# Tuning an antibody against a clostridial pyruvate kinase

The surface this antibody covers is made mostly of β-strands, edged by loops and a short stretch of helix, with hydrophobic side chains lying among charged and polar ones. It belongs to pyruvate kinase from Clostridia, and the sequence here may be a single domain of that enzyme.

Target: MKYTIDRISEIIVICEDENGDMVKVQASALPEGVREGDILTEADGTWTLELEETERRRQRIREKLRGLTE

Starting antibody Fv: VH: QVQLVQSGAEVKETGESLNISCKVSGNSFTDNEISWVRQMPGNGLEWMGRIDINDSVTNYRPSFQGHVTISADKSTSTAYLQWRSLKASDTAMYYCAREPFDFRSKIFRLTGFDIWGQGTMVTVSS VL: EIVMTQSPLTLPVTPGAPASISCRSSQSLVLKDRYNFLDWYLQKPGQSPQLLIYLASNRASGVPDRFSGSGSGTDFTLKISRVEAEDVGVYYCMQNLGAYDFGQGTRLEIK

Predicted structure:
Amino acid sequence: MKYTIDRISEIIVICEDENGDMVKVQASALPEGVREGDILTEADGTWTLELEETERRRQRIREKLRGLTE
Amino acid sequence: QVQLVQSGAEVKETGESLNISCKVSGNSFTDNEISWVRQMPGNGLEWMGRIDINDSVTNYRPSFQGHVTISADKSTSTAYLQWRSLKASDTAMYYCAREPFDFRSKIFRLTGFDIWGQGTMVTVSS
Amino acid sequence: EIVMTQSPLTLPVTPGAPASISCRSSQSLVLKDRYNFLDWYLQKPGQSPQLLIYLASNRASGVPDRFSGSGSGTDFTLKISRVEAEDVGVYYCMQNLGAYDFGQGTRLEIK
């Protein structure tokens, strides 16, 4: 299942699931270096950063912001 | 029906070591995330730290880091709070509490501390 | 660390009267304008704390409907519509967005 990171703290990470519902995840379960807005997949307790989907989302956001400031 | 059963009251002297326990009994699927909470005499509640009993990963409130040790024994489903050298200011009631947590997915069930131990009174005299 | 401030610190109430307890956080506890990461606990005399309200407004199992929670962001309220003798004790708010920080407590007394 895919999740988007909304808030990071020392012991807790708050994510949004695909339905828009909040979940609270143990921070130590996540890959190192995660940031707010990163997309994760959870399967059987394994959390992985979705690099391609995360980068596509960042690219769309950058293009939208560029359009607003031009 | 999950219960957290703590070890009995302790009367100690300054400089002694102490280990108090919190045993989880009943269904254990959501009860592996244990926090310790201190209540000094006449004062409020203060979160000290937490442990996941399943993998022993711990976090401390910075003011307690290095002062106490939180540990666990997975085989007995027991969390521990330990002092190497007690101070008079360690006189307090100590509670353990769980936040519901699926240890397989590492996801909390978005409640707070829904089950608490009965407390362990620790009295430290000089 | 999020500083949690409760008001009043002592609340004497006539039996049957309503009661209201305020909790303010030093940082916002709301995400997506929907989820407020704040709980309320009651510690009755001589007992362990017990959960009353989670996510600002949800009653825990077995908690009477005379207890209600409201608020969002940094300002939260616990209300008791009709105070009963068994409601005597100390009420704590707690944030659980980042870690766990309790308010200093509100002691409810029957006068």

Nothing here has been measured in an experiment: all structures and binding effects are computed predictions.

Heavy- and light-chain residues carry the prefixes H: and L:, while target residues have none. Numbering is sequential along each chain. Every mutant is built on and compared with the baseline, the best design so far, and only an improvement is carried forward.

## H:p.Asp55Met and H:p.Leu110Ile

What happens when an aspartate in CDR-H2 becomes methionine and a leucine in CDR-H3 becomes isoleucine? The pair is predicted to be strongly deleterious. In the baseline, H:Asp55 only grazes Gln26, while H:Leu110 rests against Met22 and Lys24. The mutant cannot be placed reliably on the target, so its contacts are unknown, and neither substitution can be blamed alone.

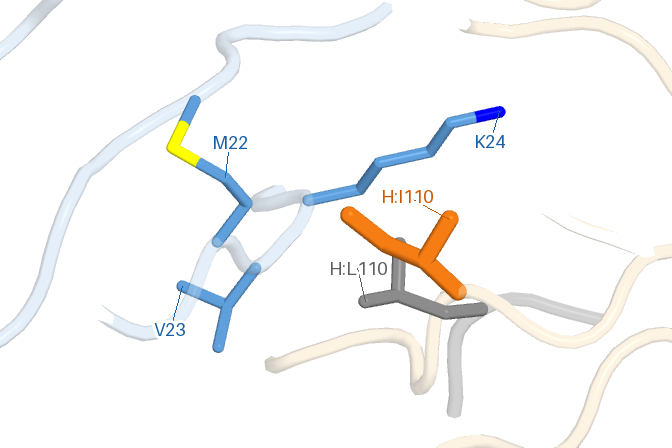
H:p.Leu110Ile is shown with the old side chain in gray, the new one in orange, and target residues Met22, Val23 and Lys24 in blue. Here and below, any dashes link polar atoms that lie close in one sampled model; the text goes by what most predictions agree on, which may be fewer bonds.

## H:p.Asp55Asn

What if the same aspartate becomes its amide? This is predicted to be neutral. Asparagine brushes Gln26 just as aspartate does, which suggests that the negative charge matters little here.

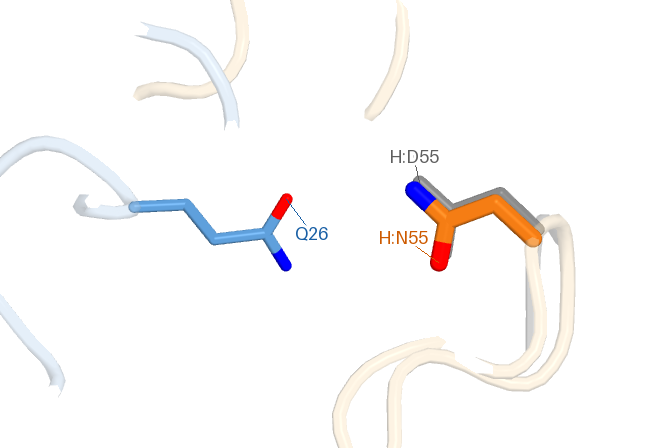
H:p.Asp55Asn is shown beside Gln26.

## H:p.Arg50Leu

Can leucine stand in for an arginine in CDR-H2? The mutant is expected to be a much weaker binder. H:Arg50 lies against Ile11, and with leucine no dependable binding arrangement emerges. A hydrophobic neighbor might seem to suit leucine, but arginine's reach or polar tip may be needed.

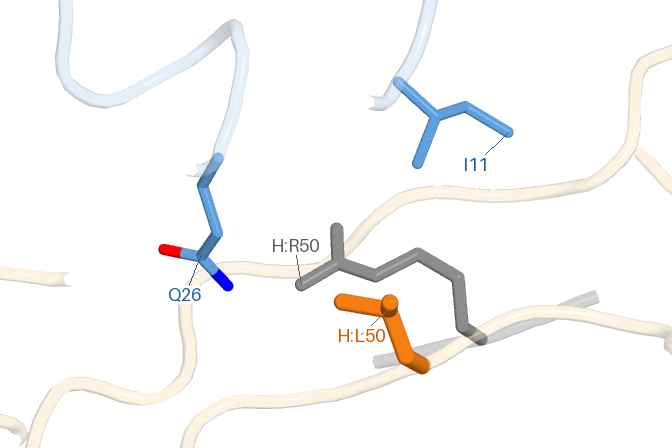
H:p.Arg50Leu appears with Ile11 and Gln26.

## H:p.Ile107Pro and L:p.Asp33Glu

How does a proline in CDR-H3 fare alongside a longer acid in CDR-L1? Together they are predicted to be very harmful. In the baseline, H:Ile107 leans on the target's Trp47 and L:Asp33 has no lasting target contact; the mutant's placement is uncertain. Proline could distort a stretch whose backbone pairs with the target, although its effect is not isolated.

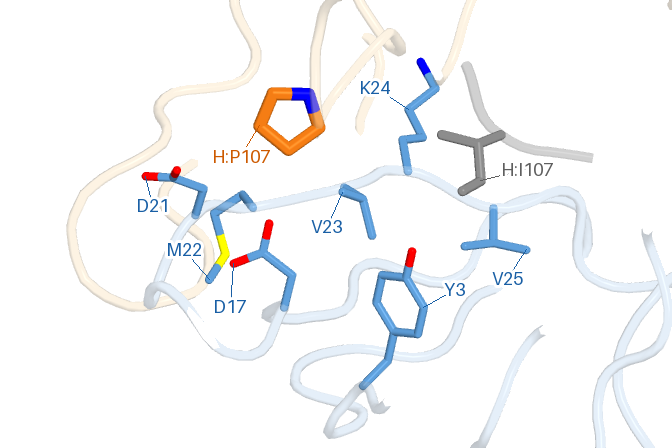
H:p.Ile107Pro is overlaid on the baseline's pose, with Tyr3, Asp17 and Asp21 through Val25.

## L:p.Leu97Met

Does trading leucine for methionine in CDR-L3 make a difference? It is predicted to be beneficial, and this mutant becomes the baseline. Leucine sits against Arg7, whereas methionine keeps that contact and also reaches Ile14. Its longer, flexible side chain probably covers this hydrophobic spot more fully.

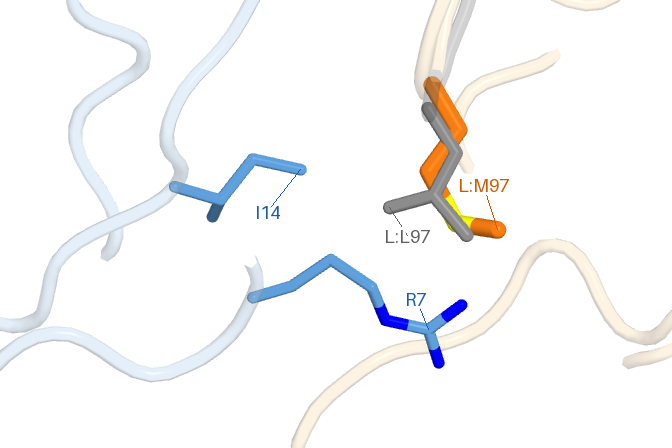
L:p.Leu97Met is drawn with Arg7 and Ile14.

## L:p.Tyr35Leu

What follows when a CDR-L1 tyrosine gives way to leucine? The substitution is predicted to be harmless, but brings no gain and is not kept. The hydrogen bond to Asp21 disappears, contact with Met22 survives, and L:Tyr100 settles against Ile12. That hydrogen bond seems dispensable, or else the new packing offsets its loss.

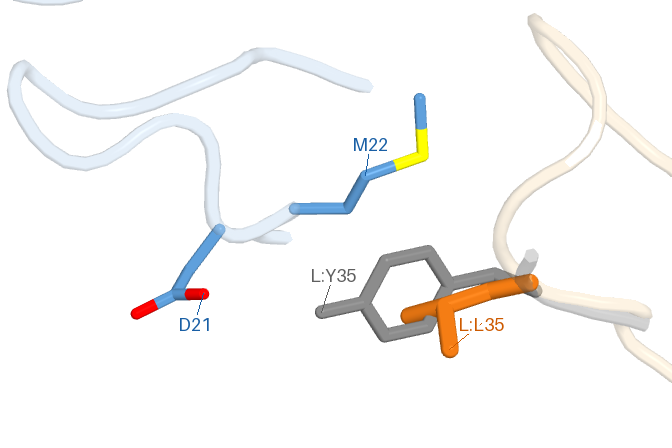
L:p.Tyr35Leu is shown near Asp21 and Met22.

## L:p.Tyr100Val

And if a CDR-L3 tyrosine shrinks to valine? The predicted effect is neutral. Tyrosine only skims Lys24, and valine makes no persistent contact.

Elsewhere, H:Trp47 and H:Arg50 leave Ile11, H:Asp52 loses its hydrogen bond to Gln26, and H:Arg50 approaches the similarly charged Lys24. New packing of H:Val57 against Gln26 and H:Ser105 against Glu42 may compensate.

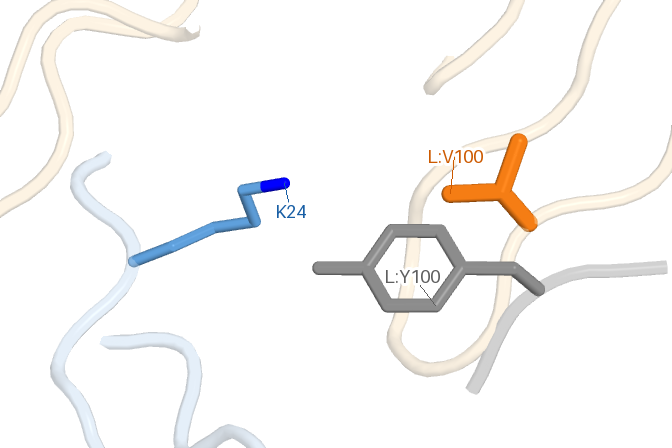
L:p.Tyr100Val appears with Lys24.

## H:p.Ile107Arg

How does arginine do in place of the CDR-H3 isoleucine? This mutant is expected to be a weaker binder. Arginine retains the contact with Trp47, adds packing with Tyr3 and Val23, hydrogen-bonds to Tyr3 and forms a salt bridge with Glu42. Meanwhile, L:Arg34 loses its hydrogen bond to the Gly20 backbone. The added contacts do not explain the decline, though they may fail to repay the cost of ordering and partly burying a long, charged side chain.

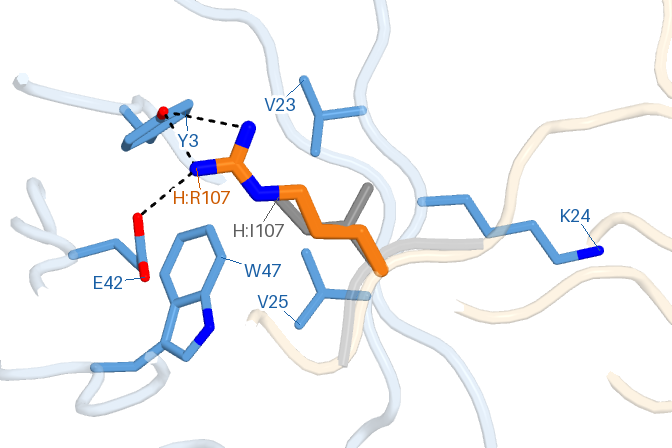
H:p.Ile107Arg is drawn among Tyr3, Val23, Lys24, Val25, Glu42 and Trp47.

## L:p.Asn96Ser

What comes of shortening a CDR-L3 asparagine to serine? Binding is predicted to be essentially unchanged. Asparagine's backbone hydrogen bond with Lys24 gives way to glancing contacts with Ile12 and Lys24, while H:Ser105 gains packing against Glu42. The bond appears not to be essential.

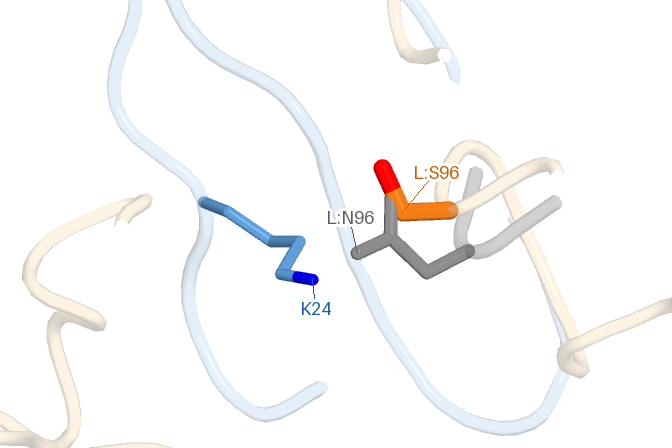
L:p.Asn96Ser is shown beside Lys24.

## H:p.Ser105Thr

Does adding a methyl group to this CDR-H3 serine matter? It is predicted to be neutral, so the baseline is unchanged. Threonine preserves the backbone hydrogen bond with Trp47 and adds contact with Glu42, apparently too little to shift the outcome.

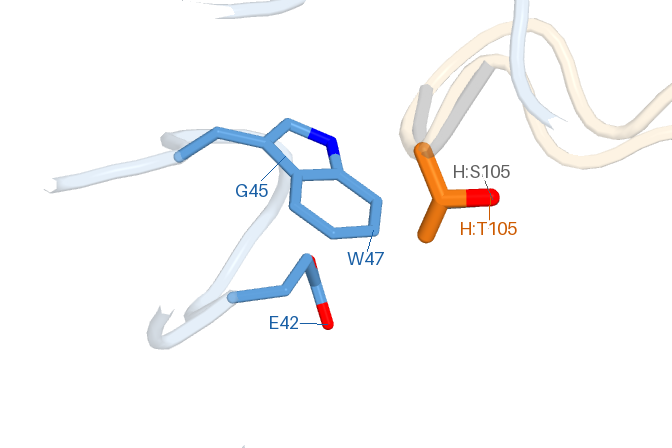
H:p.Ser105Thr appears with Glu42, Gly45 and Trp47.

## H:p.Phe108Met and L:p.Asn96Gly

What if methionine replaces a CDR-H3 phenylalanine while glycine enters CDR-L3? The combination is predicted to be deleterious. Both positions keep their backbone hydrogen bonds with Lys24. H:Met108 still touches Lys24 and Gln26, but trades Val25 for Ile12.

The H:Glu33 bond to Gln26 and the L:Lys32 contact with Met22 are lost, while H:Ser105 meets Glu42, H:Leu110 meets Met22 and L:Phe37 meets Lys24. Losing the ring or loosening the loop with glycine could each be responsible.

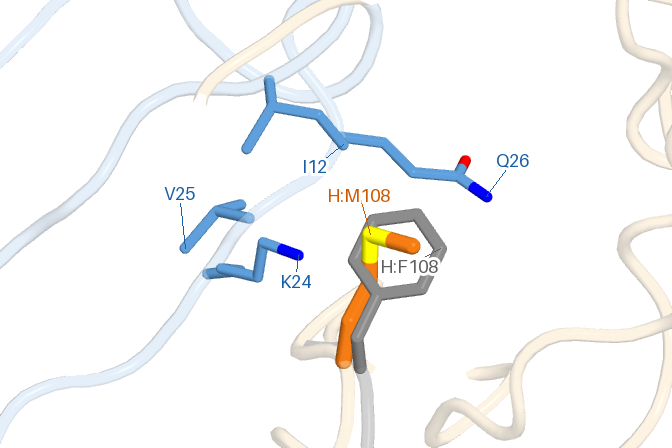
H:p.Phe108Met is drawn with Ile12, Lys24, Val25 and Gln26.

## L:p.Leu31Ile

Can the target tell leucine from isoleucine in CDR-L1? The substitution is predicted to be helpful and joins the baseline. Leucine contacts just Ile14 in the preceding baseline, whereas isoleucine touches Asp6, Arg7, Ile14 and Met22. H:Ser105 also gains contact with Glu42. Moving the branch closer to the backbone seems to fit this patch of sheet better.

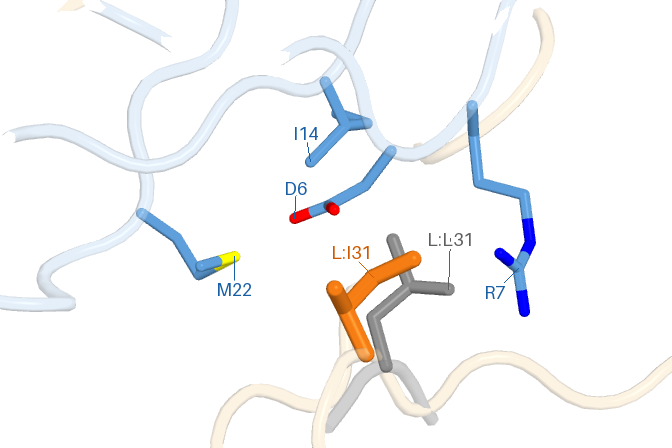
L:p.Leu31Ile is shown among Asp6, Arg7, Ile14 and Met22.

## H:p.Leu110Asp

What does an acid do in place of the CDR-H3 leucine? It is predicted to be harmless, with no advantage to carry forward. Leucine rests against Lys24, but aspartate makes no stable target contact. An opposite charge nearby does not guarantee a salt bridge, and the leucine's packing appears to contribute little.

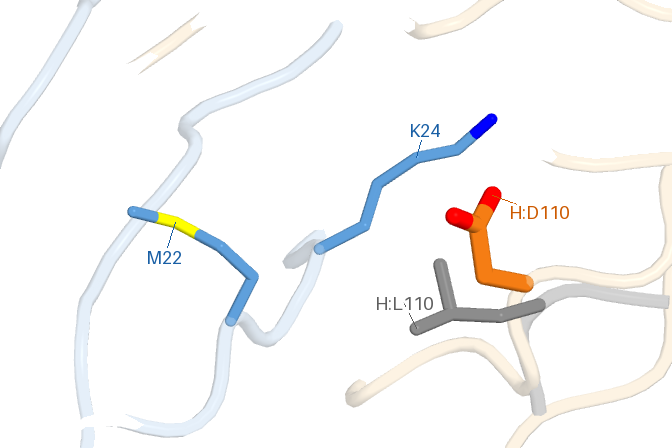
H:p.Leu110Asp appears near Met22 and Lys24.

## H:p.Asp52Phe

How is an aromatic ring received at this CDR-H2 aspartate? The mutant is expected to bind about as well as the baseline. Phenylalanine still lies against Gln26, but the hydrogen bonds to it from this position and H:Glu33 vanish, as does packing of H:Arg50 with Ile11 and H:Ser105 with Glu42.

New hydrogen bonds may balance the losses: H:Asp55 to Gln26, H:Arg50 to the Ile11 backbone, and one between the backbones of H:Arg104 and Gly45.

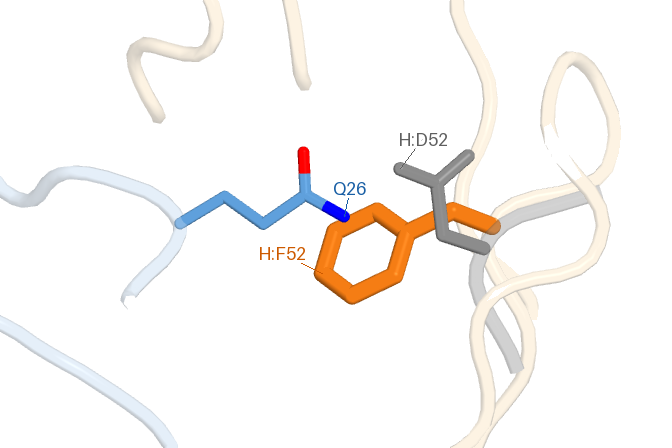
H:p.Asp52Phe is drawn beside Gln26.

## H:p.Phe108His

Will histidine serve in place of this CDR-H3 phenylalanine? The change is predicted to be harmful. Backbone pairing with Lys24 persists, along with packing against Lys24 and Gln26, but contact with Val25 goes. Gln26 also loses H:Glu33 and H:Phe101 as partners, and L:Gly98 loses its backbone hydrogen bond with Ser9. The methionine mutant gives up Val25 too, suggesting that a large, nonpolar ring fits best.

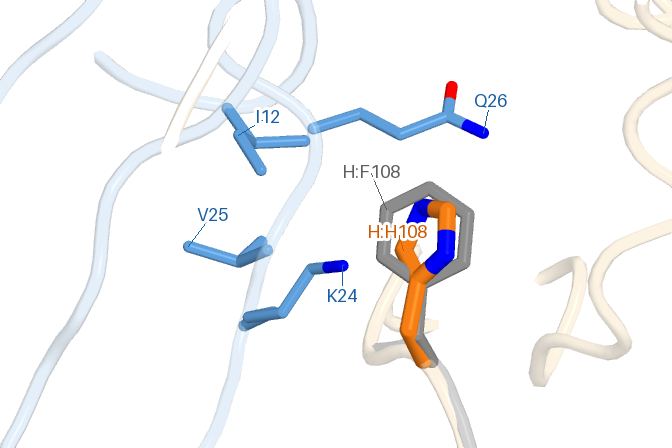
H:p.Phe108His is shown with Ile12, Lys24, Val25 and Gln26.

## H:p.Ser105Thr and L:p.Phe37Tyr

What happens when the CDR-H3 threonine returns together with a tyrosine in CDR-L1? This mutant is expected to be a stronger binder, and both substitutions enter the baseline. H:Thr105 keeps serine's contacts with Glu42 and Trp47, L:Tyr37 keeps phenylalanine's contact with Ile14, and L:Arg34 newly rests against Met22.

Threonine alone is predicted to be neutral on an earlier baseline, which hints at the tyrosine or the combination. Tyrosine is not tested alone, however, and the contacts offer little explanation.

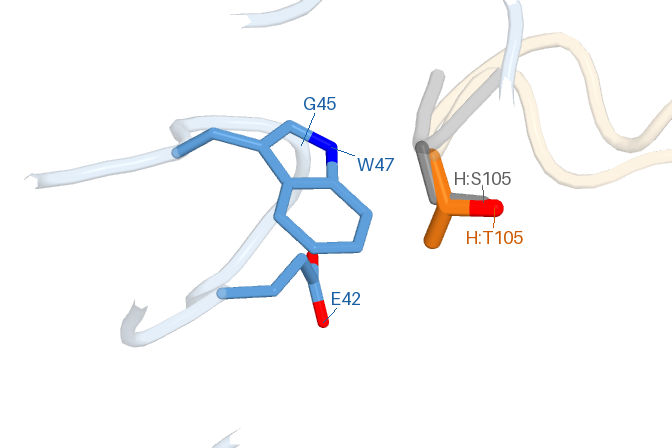
H:p.Ser105Thr is drawn near Glu42, Gly45 and Trp47.

## H:p.Glu33His

Is histidine interchangeable with glutamate in CDR-H1? The substitution is predicted to be deleterious. Histidine maintains the hydrogen bond to Gln26 and adds packing there. H:Arg50 gains a hydrogen bond to the Ile11 backbone, while L:Gln27 loses one to Arg7. These contacts give no clear cause, though glutamate's charge or flexibility may matter.

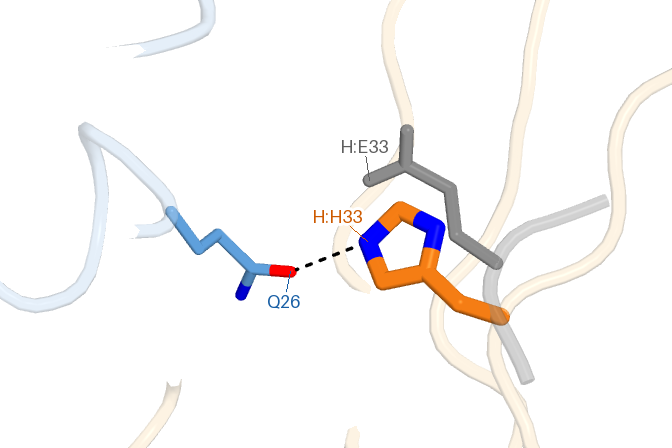
H:p.Glu33His appears beside Gln26.

## H:p.Ile107Leu

What about exchanging the CDR-H3 isoleucine for its isomer, leucine? The result is expected to be a far weaker binder. Leucine keeps Val25 and Trp47 and adds Val23, while neighboring H:Lys106 stops packing against Gln26. So small a shift hardly accounts for so large an effect. One inference, consistent with the arginine and proline mutants, is that β-branched isoleucine supports the extended backbone that pairs with the target strand.

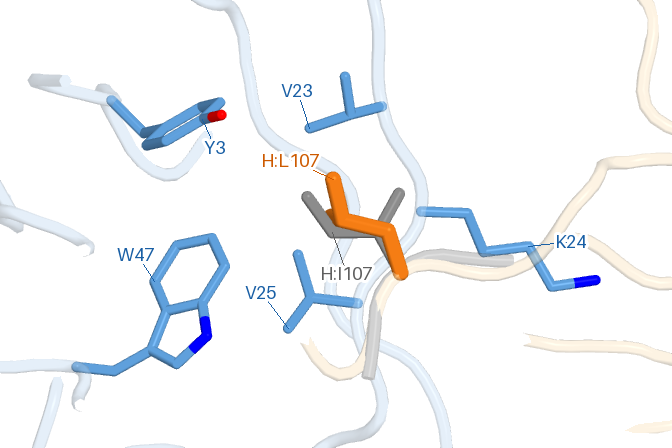
H:p.Ile107Leu is shown among Tyr3, Val23, Lys24, Val25 and Trp47.

## The design with H:p.Ser105Thr, L:p.Leu31Ile, L:p.Phe37Tyr and L:p.Leu97Met

The best design carries these four substitutions and is expected to be a much stronger binder than the starting antibody.

Final Fv: VH: QVQLVQSGAEVKETGESLNISCKVSGNSFTDNEISWVRQMPGNGLEWMGRIDINDSVTNYRPSFQGHVTISADKSTSTAYLQWRSLKASDTAMYYCAREPFDFRTKIFRLTGFDIWGQGTMVTVSS VL: EIVMTQSPLTLPVTPGAPASISCRSSQSLVIKDRYNYLDWYLQKPGQSPQLLIYLASNRASGVPDRFSGSGSGTDFTLKISRVEAEDVGVYYCMQNMGAYDFGQGTRLEIK

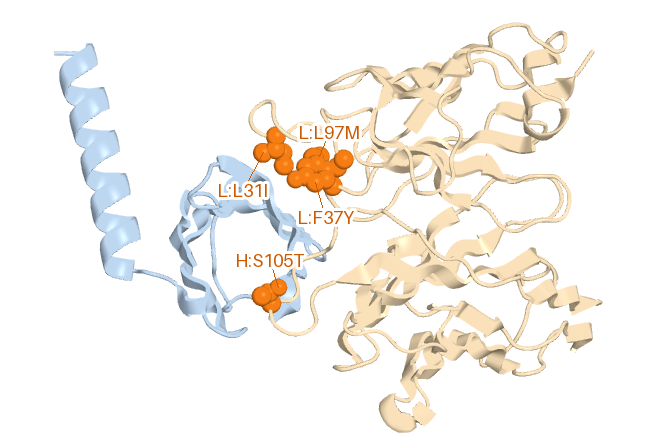
The whole final complex shows the target in pale blue, the binder in pale orange and the side chains that differ from the start as orange spheres.

## What this target wants from a binder

The predictions favor a CDR-H3 that runs along the target strand, with H:Lys106 and H:Phe108 pairing backbone to backbone with Gln26 and Lys24. This stretch does best with β-branched H:Ile107 against Val25 and Trp47, and with the nonpolar ring of H:Phe108. Nearby, they favor keeping H:Arg50 at Ile11 and acidic H:Glu33 at Gln26. The salt bridge from H:Glu99 to Lys24 persists, although no mutant tests it.

The clearest predicted gains come from light-chain packing around Arg7, Ile14 and Met22, where hydrophobic L:Ile31 and L:Met97 reach more of the surface. L:Tyr37 and H:Thr105 are favored as a pair. H:Asp52, H:Asp55, H:Leu110, L:Tyr35, L:Asn96 and L:Tyr100 each tolerate the single substitution tried.

The predictions argue against disturbing H:Ile107, H:Phe108, H:Arg50 or H:Glu33, and against combining H:p.Asp55Met with H:p.Leu110Ile. They also caution against trusting extra contacts or chemical similarity alone, since even leucine and isoleucine give different predicted binding on this surface.